The target was a STAS/SEC14 domain-containing protein from Hymenobacter, and the sequence used may represent a single domain of it.

Target sequence: MQLVAYRPEYRIYLDTRLNMLLYEQLEEMTFVKQLPYYLGDCQRALEHMQPGFTVLCDVRRTLGPNVDLLPTFLRSHQLMLAAGVAIMAEVYPAGPTRMPVSRMLNQLSSLPTRQFTDLAAAENFLQSYGTSVAS

The site was a mostly helical surface, and the binder was a 119-residue nanobody (VHH).

Starting binder sequence: QVQLQESGGGLVQPGGSLRLSCAASGFTFSDYIDSWVRQAPGEGREWVSSIFLENGATYYADSVKGRFTIARDNVKNTLYLLMDSLKSDDTAVYYCARGRLSGGDVDSWGQGTQVTVSS

Residues were numbered sequentially along each chain, not by an antibody scheme. The target's helices supplied nonpolar Val67, Leu70, Pro71, Leu74, Pro100, Met104 and Leu108, along with polar or charged Asp68, Arg75, Gln78, Arg103, Asn106 and Gln107. Its loops added Arg98, Ser109 and Ser110. All structures and binding outcomes were computed, not measured. Each mutant was built on the current lead, initially the starting design, and compared with it.

The first mutation was D105N in CDR3, where the aspartate formed a salt bridge with target Arg103 and a hydrogen bond with target Gln107. Our model estimated that D105N diminished binding. The mutant could not be placed reliably, so loss of the charge pair was only a possible explanation.

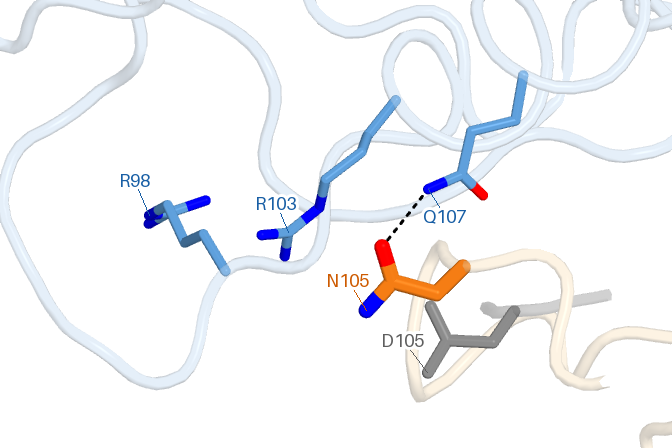
D105N with target Arg98, Arg103 and Gln107, showing the old side chain in gray, the new one in orange and target residues in blue. These views use one predicted model apiece and draw its polar contacts as dashes; the text counts only contacts that most of the models share.

R100Y replaced a CDR3 arginine that only grazed target Met104. Introducing it gave a predicted decline in binding. No dependable pose emerged, and the arginine's marginal contact did not explain the loss.

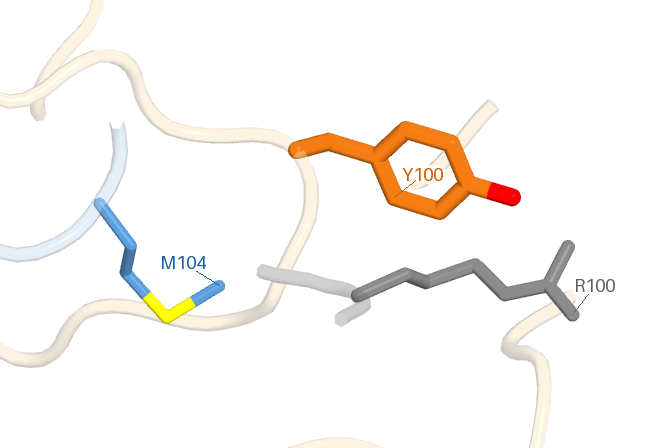
R100Y laid onto the earlier design's pose, with target Met104.

D105S put a small hydroxyl side chain in place of the aspartate that engaged target Arg103 and Gln107. Against this target, the mutant was predicted to be a worse binder than the current lead. Its placement was uncertain, but serine, like asparagine, lacked the charge for a salt bridge.

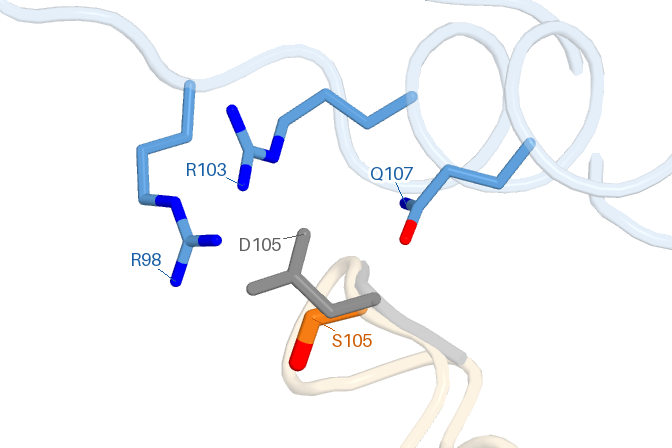
D105S laid onto the earlier design's pose, with target Arg98, Arg103 and Gln107.

L101V/G103R/D105N combined mutations in CDR3. Beforehand, Leu101 rested against target Val67, the Gly103 backbone hydrogen-bonded to target Arg98, and Asp105 engaged target Arg103 and Gln107. All told, the mutant was predicted to bind far more strongly, and it became the current lead. Binder Val101 contacted target Met104 as well as Val67, binder Arg103 kept the backbone bond, and Asn105 held target Gln107 without the salt bridge. A better nonpolar fit, or a stiffer loop after losing glycine, may have helped, but this comparison isolated neither. D105N had been unfavorable alone, so its cost was apparently outweighed or altered by the other mutations.

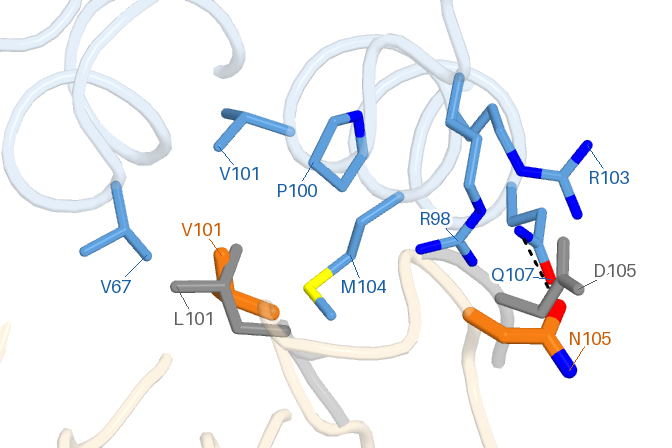
L101V and D105N with target Val67, Arg98, Pro100, Val101, Arg103, Met104 and Gln107.

F52L removed a CDR2 aromatic ring that lay against target Val67 and Pro71. As modeled, it appeared to impair binding severely. Leu52 reached Val67 but not Pro71. Packing gained elsewhere, by binder Ile33 on target Met104 and binder Trp47 on target Pro71, did not compensate. The broad ring probably covered this helical surface better than a branched chain could.

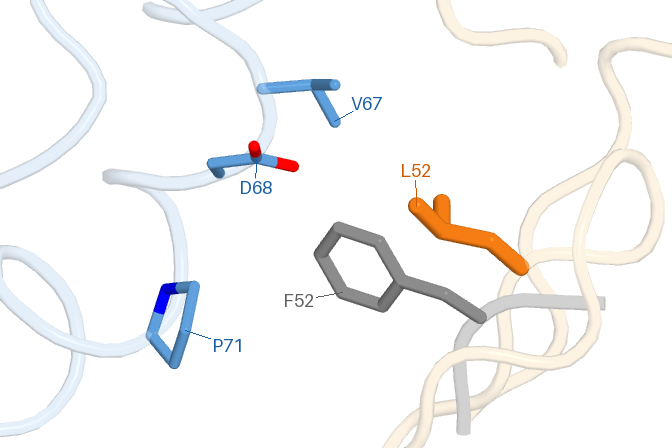
F52L with target Val67, Asp68 and Pro71.

S35W/F52Y/A97W enlarged a residue in each CDR. Ser35 in CDR1 and Ala97 in CDR3 had lightly brushed target Leu108, while Phe52 covered target Val67 and Pro71. Scored the mutant; the predicted verdict was strongly detrimental. It yielded no trustworthy pose. Tryptophans at such small positions may have crowded the interface or the nanobody itself, though their effects could not be separated from the tyrosine's.

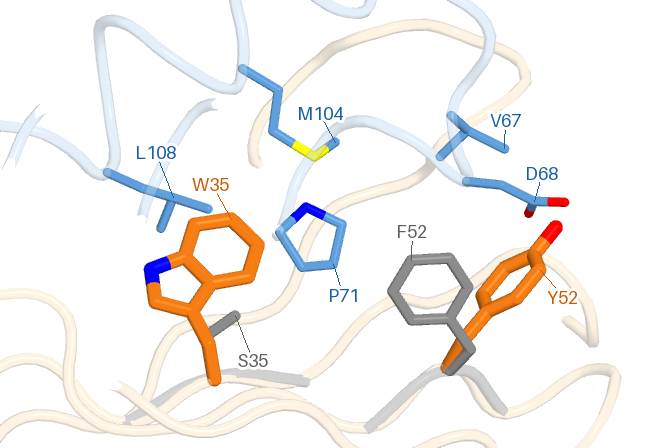
F52Y and S35W laid onto the earlier design's pose, with target Val67, Asp68, Pro71, Met104 and Leu108.

V101L restored the starting leucine where binder Val101 contacted target Val67 and Met104. Our model estimated that this diminished binding. Leucine touched the same residues, so the contacts did not explain the difference; valine's branching near the backbone may have suited the loop better. The reversion did show that valine contributed to the current lead's advantage.

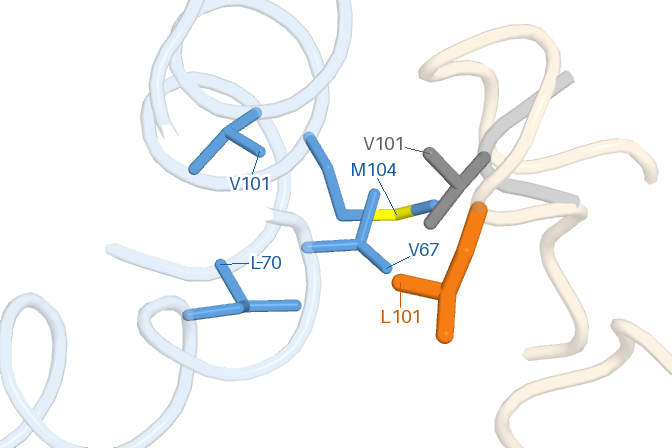
V101L with target Val67, Leu70, Val101 and Met104.

V101I lengthened that same valine, beside target Val67 and Met104, by one carbon. Introducing it produced essentially no shift in predicted binding, and valine was retained. Isoleucine kept those contacts and also reached the target's own Val101, without evident benefit. Its tolerance here was consistent with a preference for beta branching, which it shares with valine.

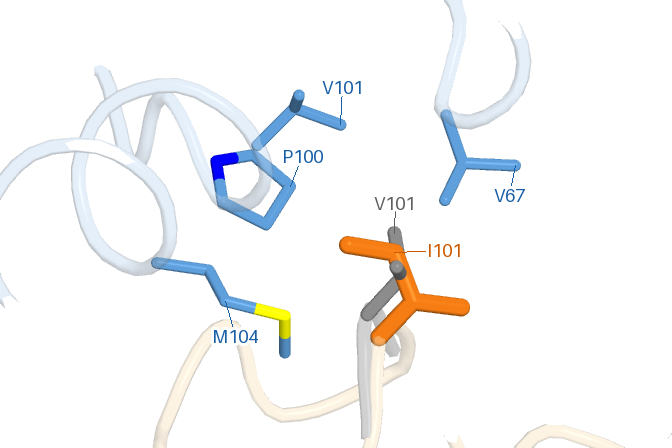
V101I with target Val67, Pro100, Val101 and Met104.

R100H placed a shorter, mostly neutral ring where binder Arg100 skimmed target Met104. The mutant was predicted to be a far worse binder of the target than the current lead. The pose shifted, and His100 made no persistent target contact. Arginine may have mattered indirectly, perhaps by supporting the shape of CDR3.

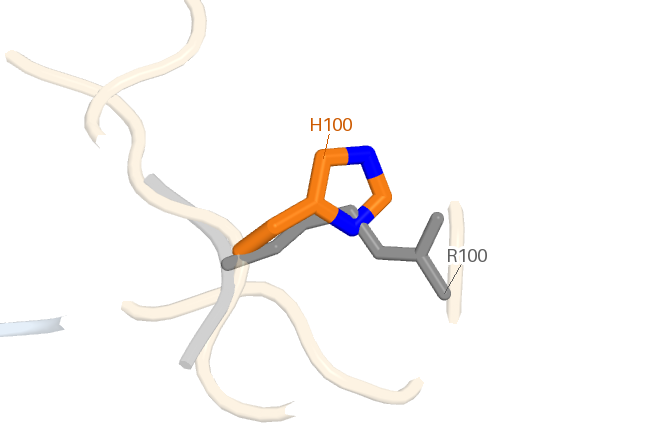
R100H with the old binder laid onto the new pose and no target residue close enough to draw.

G104K added a long, positive side chain to a CDR3 glycine lying just within reach of target Pro100, Arg103, Met104 and Gln107. All told, the mutant was expected to bind much more weakly. With no reliable pose, the cause remained open. Lysine could have been crowded, repelled by target Arg103, or unable to adopt glycine's backbone angles.

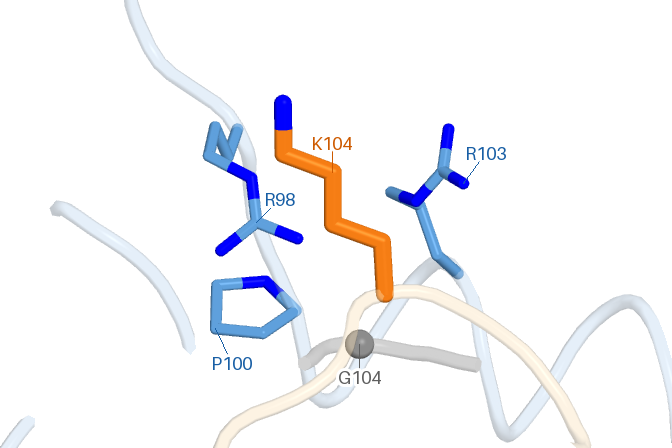
G104K laid onto the earlier design's pose, with target Arg98, Pro100 and Arg103.

A57S/N105D/V106D spanned CDR2 and CDR3. Ala57 had no consistent target contact, Asn105 hydrogen-bonded to target Gln107, and Val106 leaned on target Gln107 and Leu108 while its backbone bonded to Gln107. The modeled combination appeared to impair binding greatly, and its geometry was unresolved. A carboxylate beside nonpolar Leu108 was a plausible liability, since burying a charge is costly, but no mutation could be blamed individually.

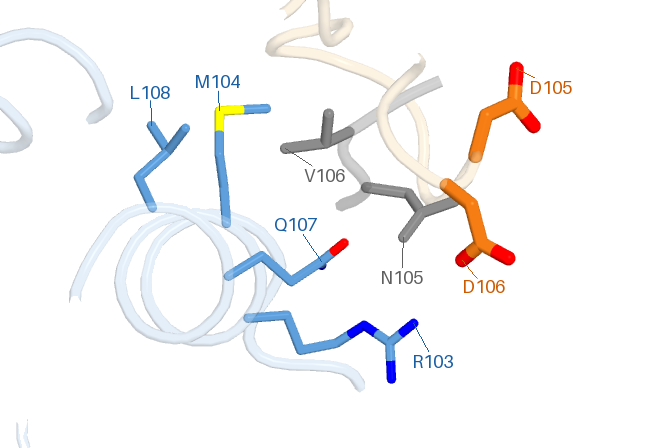
V106D and N105D laid onto the earlier design's pose, with target Arg103, Met104, Gln107 and Leu108.

V106F substituted an aromatic ring for the valine against target Gln107 and Leu108. Scored the mutant; the computed verdict was beneficial, and it became the current lead. Phe106 preserved that packing and the backbone bond to Gln107 while extending to target Met104. Framework Trp47 also gained contact with target Pro71. The larger side chain probably covered the nonpolar stretch between Met104 and Leu108, a helical turn apart, more completely.

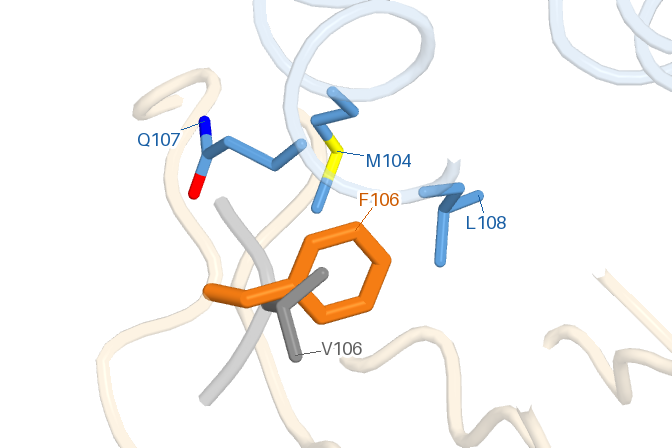
V106F with target Met104, Gln107 and Leu108.

S35K changed the small CDR1 serine at the fringe of target Leu108. Our model estimated that it sharply diminished binding, and offered no convincing pose. Together with the earlier mutant containing S35W, this suggested little room at the position, with charge near a leucine a possible further cost.

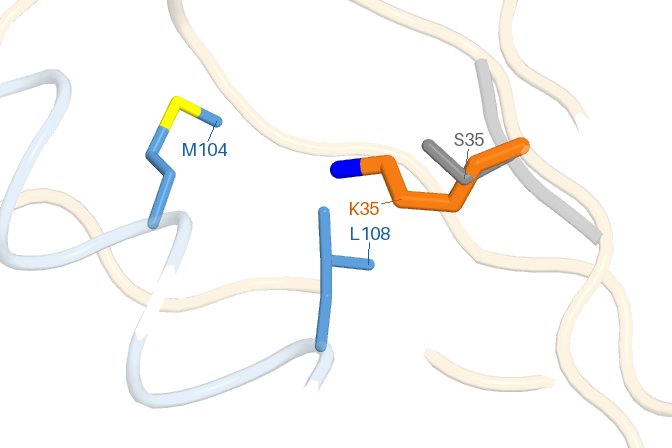
S35K laid onto the earlier design's pose, with target Met104 and Leu108.

V101I was then made in the Phe106 background, where binder Val101 still contacted target Val67 and Met104. Introducing it brought a large decline in predicted binding. The nanobody adopted a different pose, with Ile101 only glancing off target Pro71, Arg75 and Gln78. The same mutation had been neutral alongside Val106. With Phe106 also against target Met104, there may no longer have been space for the extra carbon.

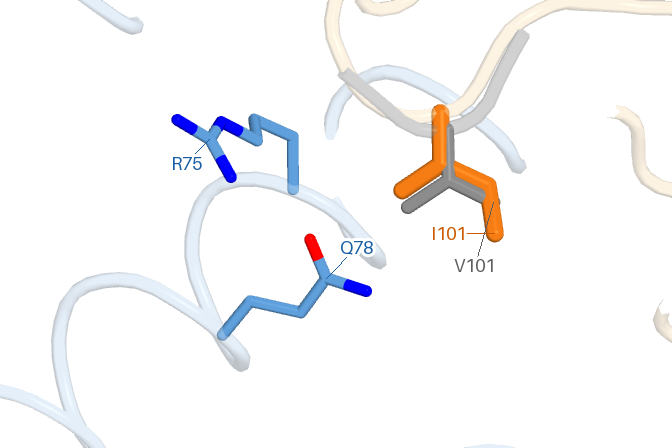
V101I with the old binder laid onto the new pose, showing target Arg75 and Gln78.

R100K exchanged the arginine at the edge of target Met104 for another positive residue. Toward the target, this mutant was computed to be a much worse binder than the current lead. The pose moved, Lys100 had no stable target contact, and framework Arg45 lost its hydrogen bond to the backbone of target Ser109. Charge alone seemed insufficient, pointing to a role for arginine's reach or its guanidinium group.

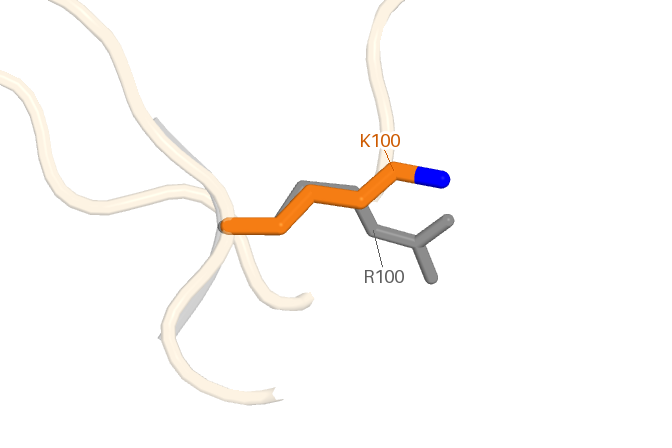
R100K with the old binder laid onto the new pose and no target residue near enough to draw.

Y59W replaced a CDR2 tyrosine that lay against target Val67, Asp68 and Pro71 and hydrogen-bonded to Asp68. All told, the mutant was predicted to bind more strongly, and it became the current lead. Trp59 sat on target Leu70 and Pro71, giving up the Val67 and Asp68 contacts. Covering this nonpolar patch with an indole was probably worth more than a hydrogen bond that water could also supply.

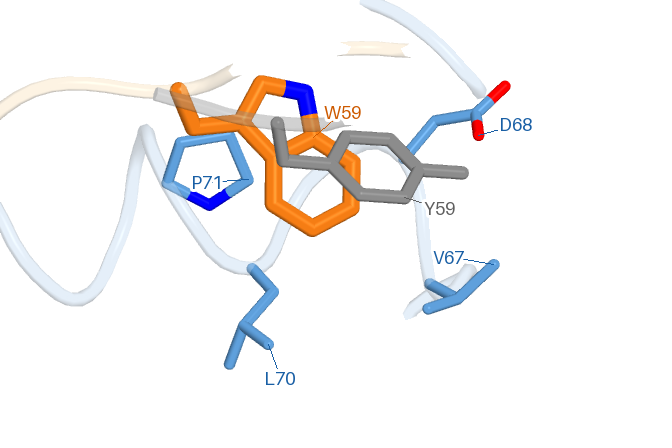
Y59W with target Val67, Asp68, Leu70 and Pro71.

I33L/W59M/N105H altered each CDR. Ile33 had contacted target Met104, Trp59 had covered target Leu70 and Pro71, and Asn105 had bonded to target Gln107. When modeled, the combination appeared to impair binding severely. In a different pose, Leu33 met target Leu70, Pro71 and Met104, Met59 moved to target Arg103, Met104, Gln107 and Leu108, and His105 scarcely reached target Pro71. The rearrangement suggested that the original fit had been disrupted, without revealing which mutation was responsible.

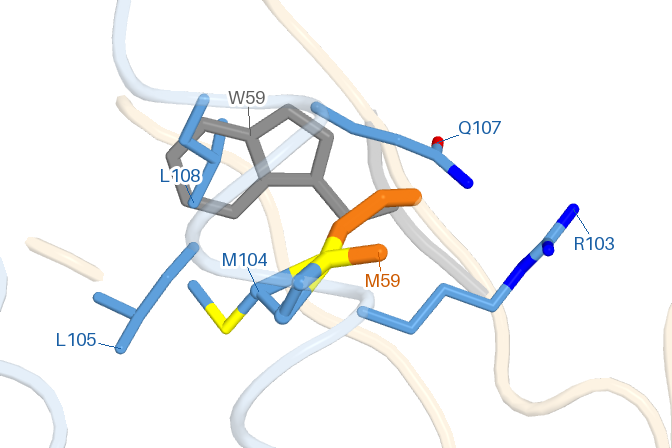
W59M with the old binder laid onto the new pose, showing target Arg103, Met104, Leu105, Gln107 and Leu108.

R100F put a nonpolar ring where binder Arg100 made faint contact with target Met104. Scored the mutant; the predicted verdict was highly detrimental. No pose could be assigned with confidence. Like tyrosine, histidine and lysine, phenylalanine apparently could not fill a role that the arginine's target contacts did not reveal.

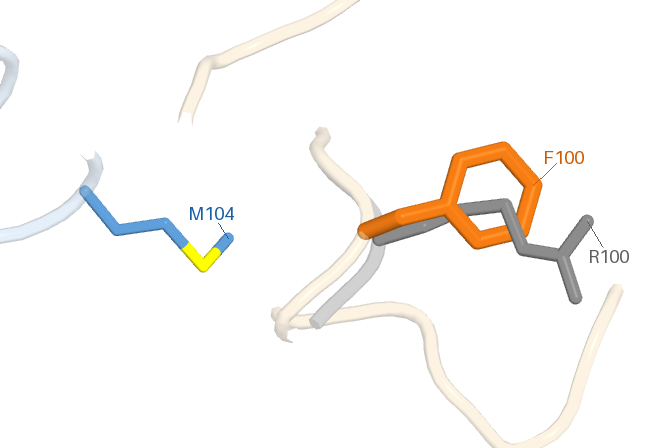
R100F laid onto the earlier design's pose, with target Met104.

The best design overall carried Y59W/L101V/G103R/D105N/V106F. It was predicted to bind far better than the start, and its interface was modeled with confidence.

Final binder sequence: QVQLQESGGGLVQPGGSLRLSCAASGFTFSDYIDSWVRQAPGEGREWVSSIFLENGATWYADSVKGRFTIARDNVKNTLYLLMDSLKSDDTAVYYCARGRVSRGNFDSWGQGTQVTVSS

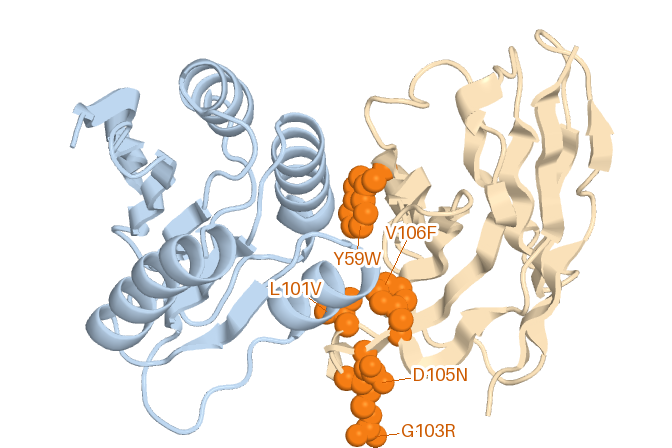
The whole final complex, with the target in pale blue, the binder in pale orange and side chains that differ from the start as orange spheres.

The predictions favored aromatic coverage of the target's nonpolar helical surfaces: binder Phe52 on Val67, Trp59 on Leu70 and Pro71, and Phe106 across Met104, Gln107 and Leu108. Beside these, they preferred a compact valine at binder position 101, against target Val67. They also favored the CDR3 stretch from Arg103 to Phe106, whose backbone hydrogen-bonded to target Arg103 and Gln107, with binder Asn105 also bonding to Gln107. Binder Arg103 and Asn105 were supported only in combination with Val101; in the starting background, aspartate was preferred at 105.

Other binder residues carried the modeled interface without being tested individually. Ile33 contacted target Met104, and framework Trp47 covered target Pro71, Leu74 and Leu108 while its backbone bonded to Gln78. Framework Arg45 bonded to the target backbone at Asn106, Gln107 and Ser109, and framework Asp62 paired with target Arg75.

Within the binder, the predictions favored keeping Arg100, Gly104 and a small residue at 35, however modest their side-chain contacts looked. They disfavored leucine at 52 or 101, isoleucine at 101 once Phe106 was present, and lysine at 35 or 104. On the weaker evidence of combined mutations, they also argued against tryptophan at 35 and 97 and a negative charge at 106.